# Mutating a nanobody against an XRE family transcriptional regulator

The target is an XRE family transcriptional regulator from Comamonadaceae, possibly a single domain of it.

Target sequence: MPRVVANKPQPRDSASGKELERLQQAFGEHLRALRHDRLITIEQLAELAGLHPNYVGSVERGERNLSLFNIWRLAGGLEVSVSQLVETLPARVVKRVRRAG

Starting nanobody, numbered sequentially like the target: EVQLVESGGGLVQPGGSLRLSCAASGGSISSGPVGWFRQAPGKEREFVAAIDVRLGRTAYADSVKGRFTISADNSKNTAYLQMNSLKPEDTAVYYCAKRSTGLALDWGQGTLVTVSS

Computed backbone of the complex, before any changes:
């Protein structure tokens, strides 16, 4: 009989959800800024990237965790490198566990 | 190729107002988005506001929301930037831009706005 209460990976906590939300917001804000700098609409960026306008809008609002492929398509649509598209993403700080001796 | 001529810049005290104009020729202001950018000394040019007349859409940088209003008058082929509650950090050369073919932009010569007491 497998254990009824799973020997679980640590359940996802609200701190991980906050990290994801912060990441998605940072990406969306930067994408919007790059799009504004080129005076193009969400519809035009979507056409250039081969994506649906609703998807692009949701990305800009911070509602999407994008695949690498979709990041690459958006960068191409804006005529920027992938590195330029992700440059404002926050660094993840991982707290160290204190060791006993 | 669209030619753009900015006007309306000048010296103004903090809290004051200015209206910038961007007159277009050689093409219609309504053929696509037109926008305003600014560049302060020693800083990169930054987006301020845009309007797409045909789609009826506007966008603003966070730093100017609620203080600046972009508009257009198709009969005069001119876009405007009404700047209220001006602050010293709004000091910059303001440029009008319009998208031409592809992602290239046509730029005006710029008009200087100085906000100083």

All structures and effects here are computed predictions, and none has been confirmed by experiment.

## CDR3 and the CDR1 and CDR2 loops

In CDR3, the binder's L105 rests against L39, a loop residue of the target. What happens when L105G removes that side chain?

Result: Predicted affinity falls sharply, and the model finds no reliable binding position. Glycine cannot replace a leucine-to-leucine contact, which probably helps anchor the complex.

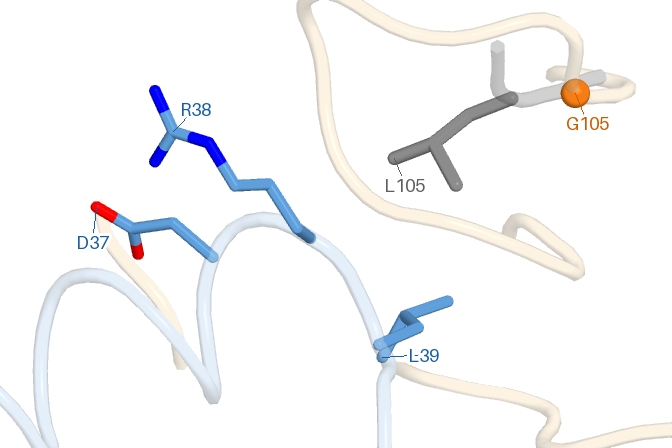
L105G laid onto the parent's pose near target D37, R38 and L39, with the old side chain gray, the new one orange and target residues blue. These views use one predicted model apiece and draw its polar contacts as dashes; the text counts only contacts that most of the models share.

The binder's R57, in CDR2, forms a salt bridge with target E43, while its A104, in CDR3, has no steady contact. What does R57S/A104G do?

Result: The pair is predicted to be harmless, with no clear gain, so the parent sequence stays. S57 only grazes target T41, G104 has no steady contact, and the binder's R99 gains a hydrogen bond to the backbone of target R38. The salt bridge may be dispensable, or its loss may be offset.

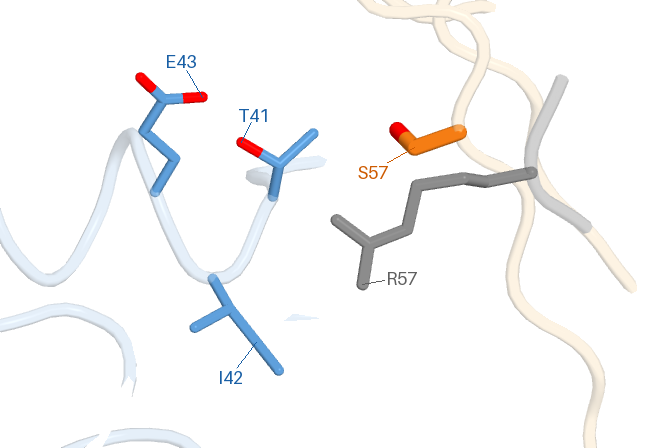
R57S beside target T41, I42 and E43.

The binder's V34, in CDR1, brushes target L39, and its L55, in CDR2, brushes target T41. How does V34I/L55G fare?

Result: Predicted affinity rises, and both mutations enter the parent sequence. I34 still only brushes target L39, and G55 has no steady contact. The contacts do not explain the gain, and neither mutation can be credited alone.

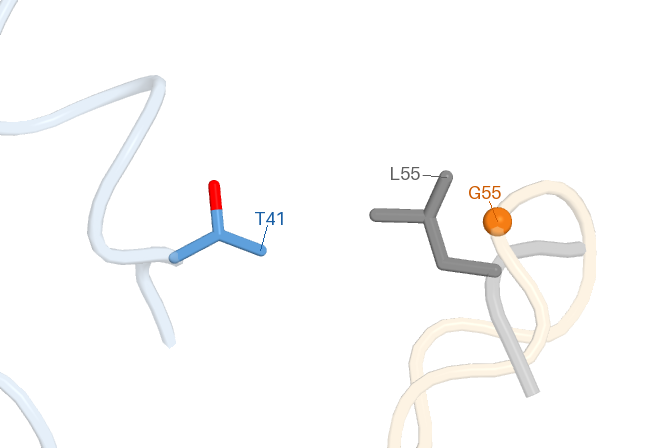
L55G beside target T41.

Back in CDR3, what if L105E places a charged side chain where the binder's leucine meets target L39?

Result: The predicted effect is strongly negative, with no dependable model of the complex. Burying a carboxylate against leucine costs it its surrounding water, and nearby target D37 may repel it too.

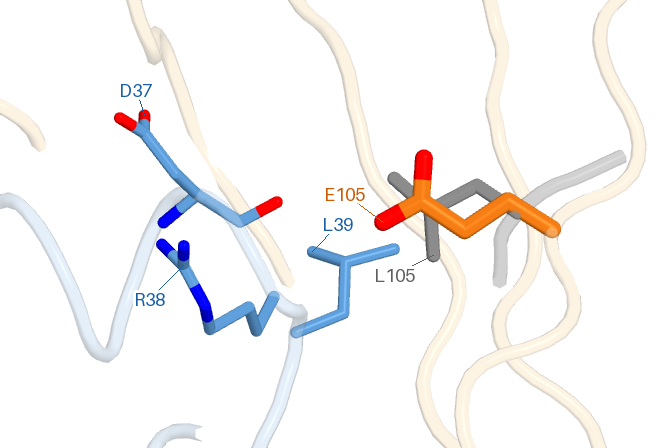
L105E laid onto the parent's pose near target D37, R38 and L39.

The binder's D52, in CDR2, lies against target T41. What comes of D52L, which trades its charge for a hydrophobic side chain?

Result: Predicted affinity decreases greatly, and the binder's placement becomes uncertain. Aspartate may suit the polar threonine or help shape CDR2, and leucine presumably cannot do the same job.

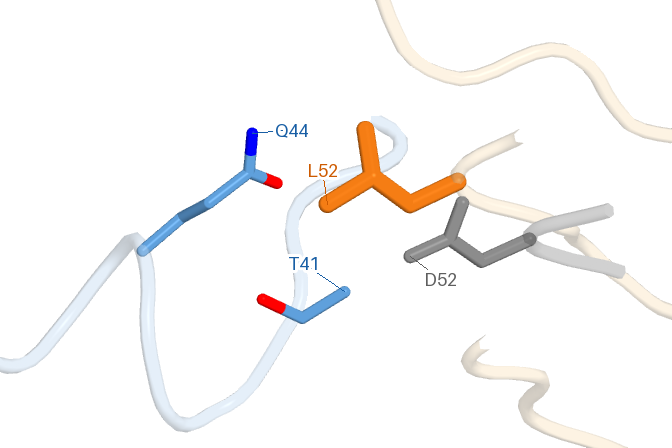
D52L near target T41 and Q44.

Aspartate branches like leucine but carries a negative charge. How does L105D affect the binder's contact with target L39?

Result: The mutation is predicted to be very harmful, and no convincing complex emerges. Similar branching is apparently not enough where the partner is nonpolar.

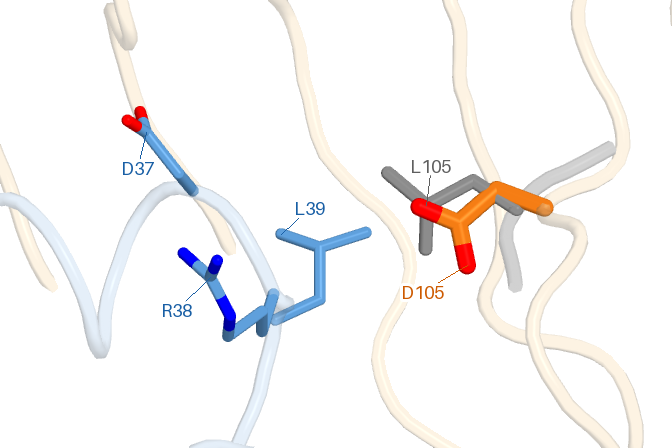
L105D laid onto the parent's pose near target D37, R38 and L39.

The binder's R57 still forms its salt bridge with target E43. What does R57S do alone, in a parent sequence that now carries V34I/L55G?

Result: Predicted affinity increases, and R57S is carried forward. S57 has no steady target contact, so the contacts offer no clear reason. An exposed salt bridge may repay too little for restraining a flexible arginine. The earlier, neutral step included A104G and had a different parent sequence, so either difference could matter.

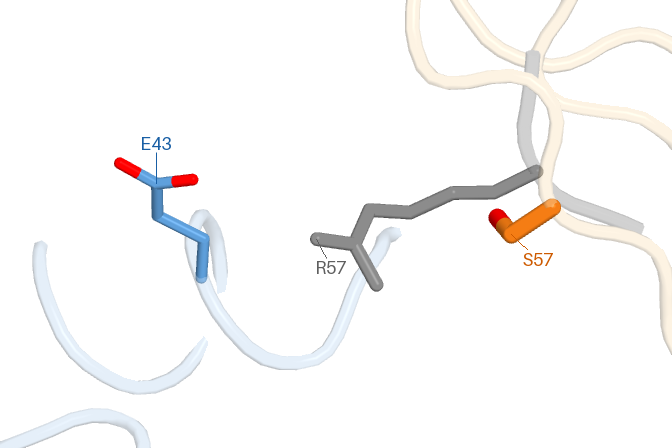
R57S beside target E43.

## Around the target loop from L39 to T41

In CDR3, the binder's R99 lies against target L39 and hydrogen-bonds to target Q44, while its L103 contacts target I40 and E79. What follows from R99H/L103Q?

Result: Predicted affinity falls, and the pair is dropped. H99 only skims target R38, L39 and I40. Q103 keeps contact with target E79 and adds a hydrogen bond to it, but leaves I40. The new bond probably fails to repay what is lost, though the two mutations cannot be separated.

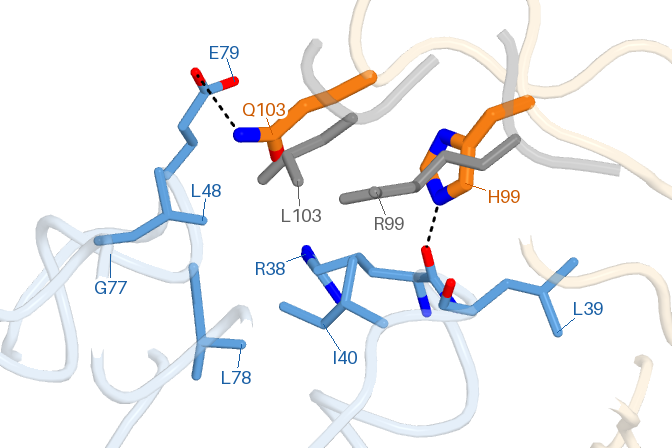
R99H/L103Q among target R38, L39, I40, L78 and E79.

The binder's G35, in CDR1, makes slight contact with target L39. What happens when G35I adds a branched hydrophobic side chain?

Result: The predicted effect is large and negative. The binder adopts a different pose, with I35 against target R38. The original arrangement likely has no room for isoleucine here.

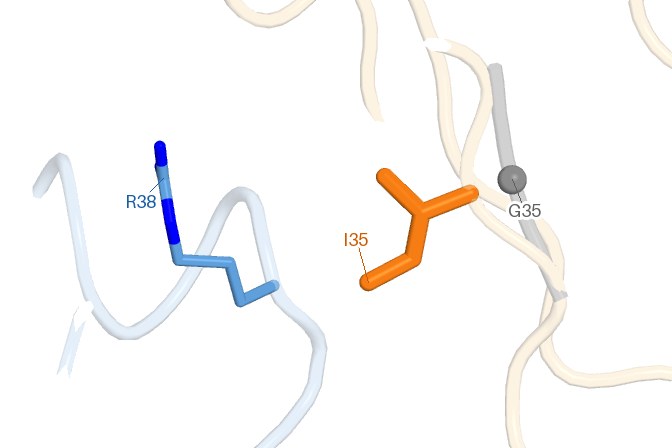
G35I beside target R38, with the old binder laid onto the new pose.

With R57S now in the parent sequence, the binder's L105 still sits against target L39. How does L105E fare in this background?

Result: Once again predicted affinity falls steeply, and the model cannot place the binder with confidence. The mismatch between a charge and a nonpolar partner seems unaffected by the change in CDR2.

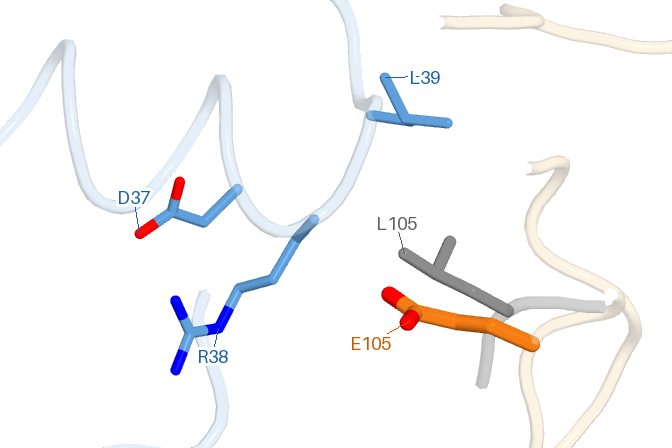
L105E laid onto the updated parent's pose near target D37, R38 and L39.

The binder's A50, in CDR2, only just reaches target L39. What does the larger side chain of A50L do?

Result: The mutation is predicted to be helpful and joins the parent sequence. L50 makes full contact with target L39, and the binder's P33 gains a contact with target Q44. Leucine probably fills space that alanine leaves empty, enclosing the target's leucine more completely.

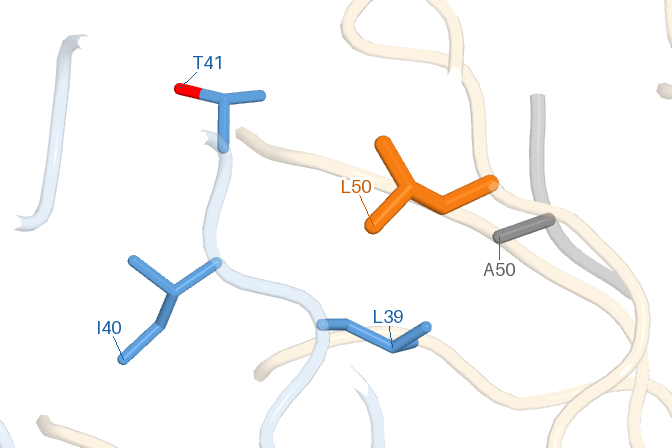
A50L beside target L39, I40 and T41.

In CDR1, the binder's P33 now lies against target L39 and Q44, and its G35 grazes target L39. What is the effect of P33T/G35N?

Result: Predicted affinity decreases sharply, leaving no trustworthy pose. Threonine gives up proline's rigid, nonpolar ring, while asparagine adds polar bulk in what may be a tight space. Either could be responsible.

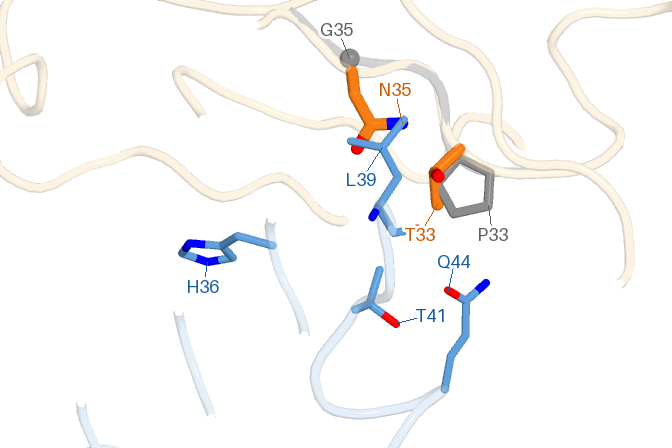
P33T/G35N laid onto the parent's pose near target H36, L39, T41 and Q44.

## CDR3 and its neighbors in CDR1 and CDR2

The binder's S100, in CDR3, has no steady contact with the target. What does a positive charge do there, as in S100K?

Result: Predicted affinity is essentially unchanged, and the parent sequence keeps serine. K100 finds no steady partner either, probably because this position is too far from the target.

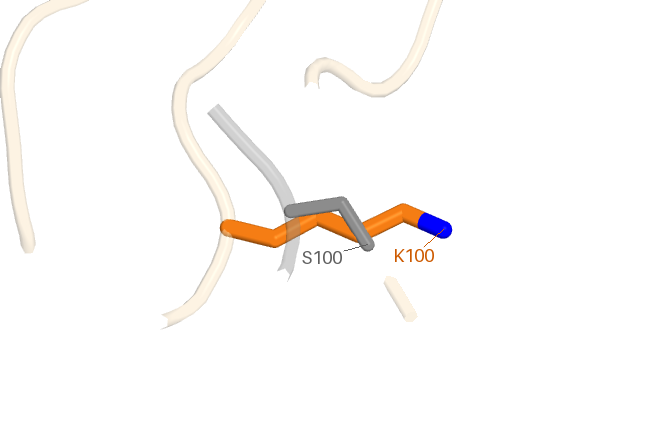
S100K, with no target residue close enough to be drawn.

Next door, the binder's R99 lies along target R38, L39 and I40. What if R99L swaps it for a purely hydrophobic residue?

Result: The predicted effect is severely negative, and the complex has no well-defined arrangement. Arginine offers a long stem for packing and a tip that donates hydrogen bonds. Leucine lacks both that reach and that tip, and the histidine tried earlier is also shorter, so length may matter.

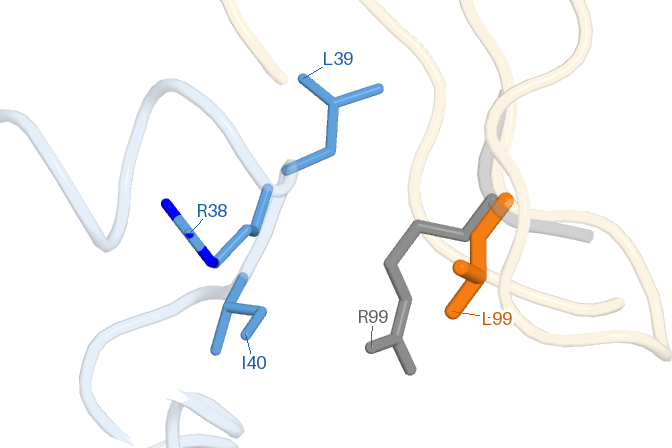
R99L laid onto the parent's pose near target R38, L39 and I40.

Valine is nonpolar like leucine but one carbon smaller. How does L105V affect the binder where it meets target L39?

Result: Predicted affinity falls, though less drastically than with the other mutations at this position, and leucine stays. V105 still contacts target L39, but the binder's framework residue F47 no longer does. Nonpolar character seems to preserve the pose, while leucine's length may be needed for a snug fit.

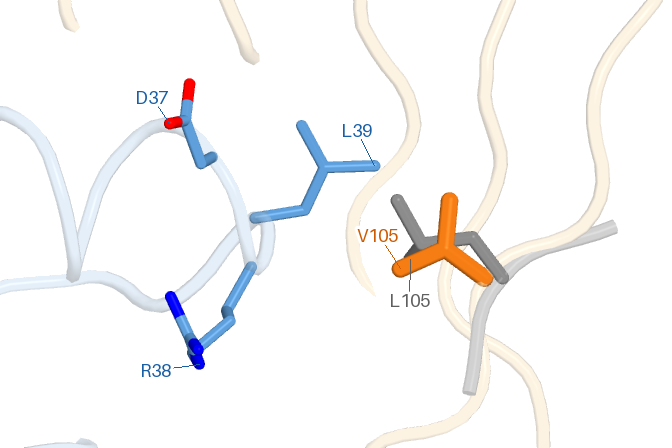
L105V beside target D37, R38 and L39.

The binder's S57 now lightly touches target T41 and E43, and its R99 runs along target R38, L39 and I40. What comes of S57L/R99L?

Result: The pair is predicted to be very harmful, and no binding position is convincing. R99L does the same alone and could account for the loss, so this step says little about S57L.

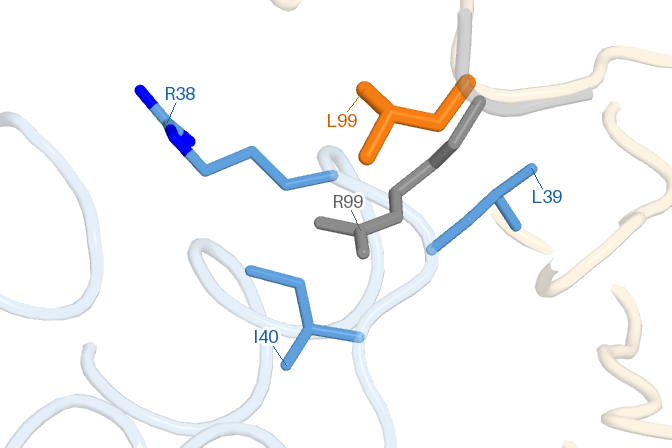
R99L laid onto the parent's pose near target R38, L39 and I40.

Glutamine is more flexible than isoleucine, and polar. What does G35Q do where the binder's glycine just meets target L39?

Result: Predicted affinity decreases markedly, with no reliable pose. Every variant with a side chain at this position fares badly, whether polar or not, which suggests a lack of space.

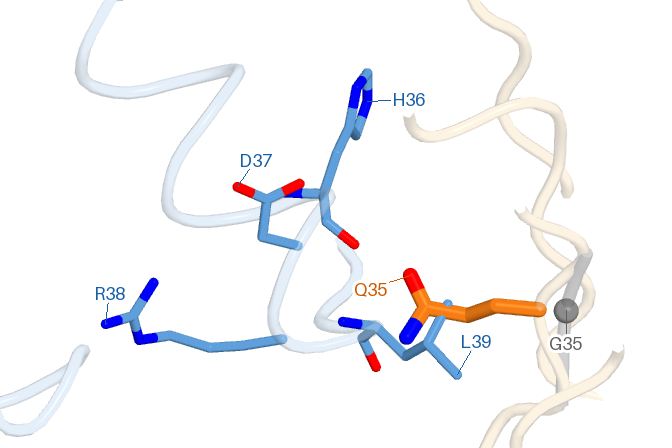
G35Q laid onto the parent's pose near target H36, D37, R38 and L39.

In CDR3, the binder's A97 brushes target L39, and its L103 rests against target I40, L78 and E79. How does A97M/L103H fare?

Result: The predicted effect is strongly negative, and the pair is dropped despite new contacts. M97 presses against target L39, H103 contacts and hydrogen-bonds to target E79, and the binder's R99 bonds to the backbone of target R38. However, position 103 loses target I40 and L78, and the binder's F47 loses target L39. Methionine may crowd the site, or histidine may cover the nonpolar patch poorly; this step cannot tell which.

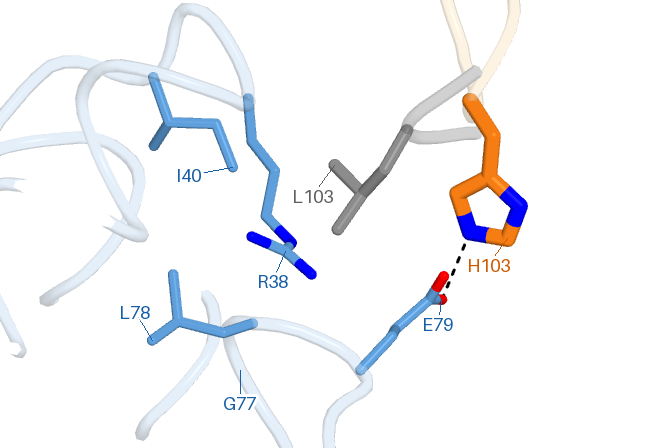
L103H among target R38, I40, G77, L78 and E79.

## The interface as a whole

The best design carries V34I/A50L/L55G/R57S. Its predicted affinity is far above that of the starting nanobody, and its modelled interface is moderately confident.

Final sequence: EVQLVESGGGLVQPGGSLRLSCAASGGSISSGPIGWFRQAPGKEREFVALIDVRGGSTAYADSVKGRFTISADNSKNTAYLQMNSLKPEDTAVYYCAKRSTGLALDWGQGTLVTVSS

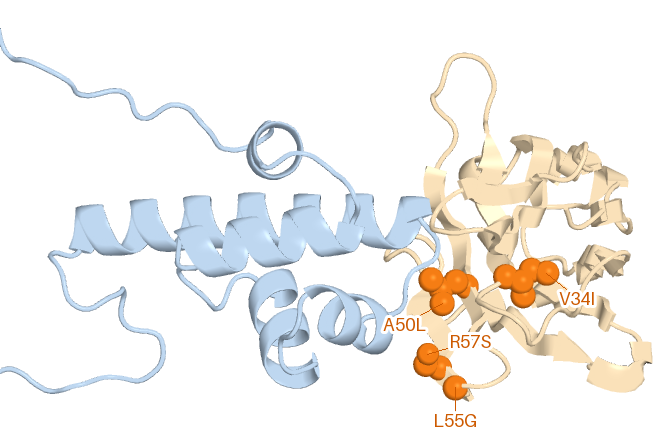
The whole final complex, with the target pale blue, the binder pale orange and the side chains that differ from the start as orange spheres.

Above all, the predictions favor a close, nonpolar enclosure of target L39, formed by the binder's P33, F37, F47, L50 and L105. Leucine is preferred to alanine at binder position 50, and to glycine, valine or an acid at 105. Position 35 appears to need glycine's small size.

Around this center, the predictions favor the binder's long R99 along target R38 to I40 and its D52 against target T41, with leucine a poor substitute for either. A nonpolar residue at binder position 103 covers target I40, L78 and E79, and both variants that trade part of this coverage for a hydrogen bond do worse, although each carries a second mutation. The binder's F37 also meets target D37, and its F47 and A59 meet target H36.

At the edge, serine serves better at binder position 57 than an arginine paired with target E43, and lysine at 100 adds nothing. What the predictions most clearly advise against is acidic or excess bulk beside target L39, and shortening the side chains that hold it.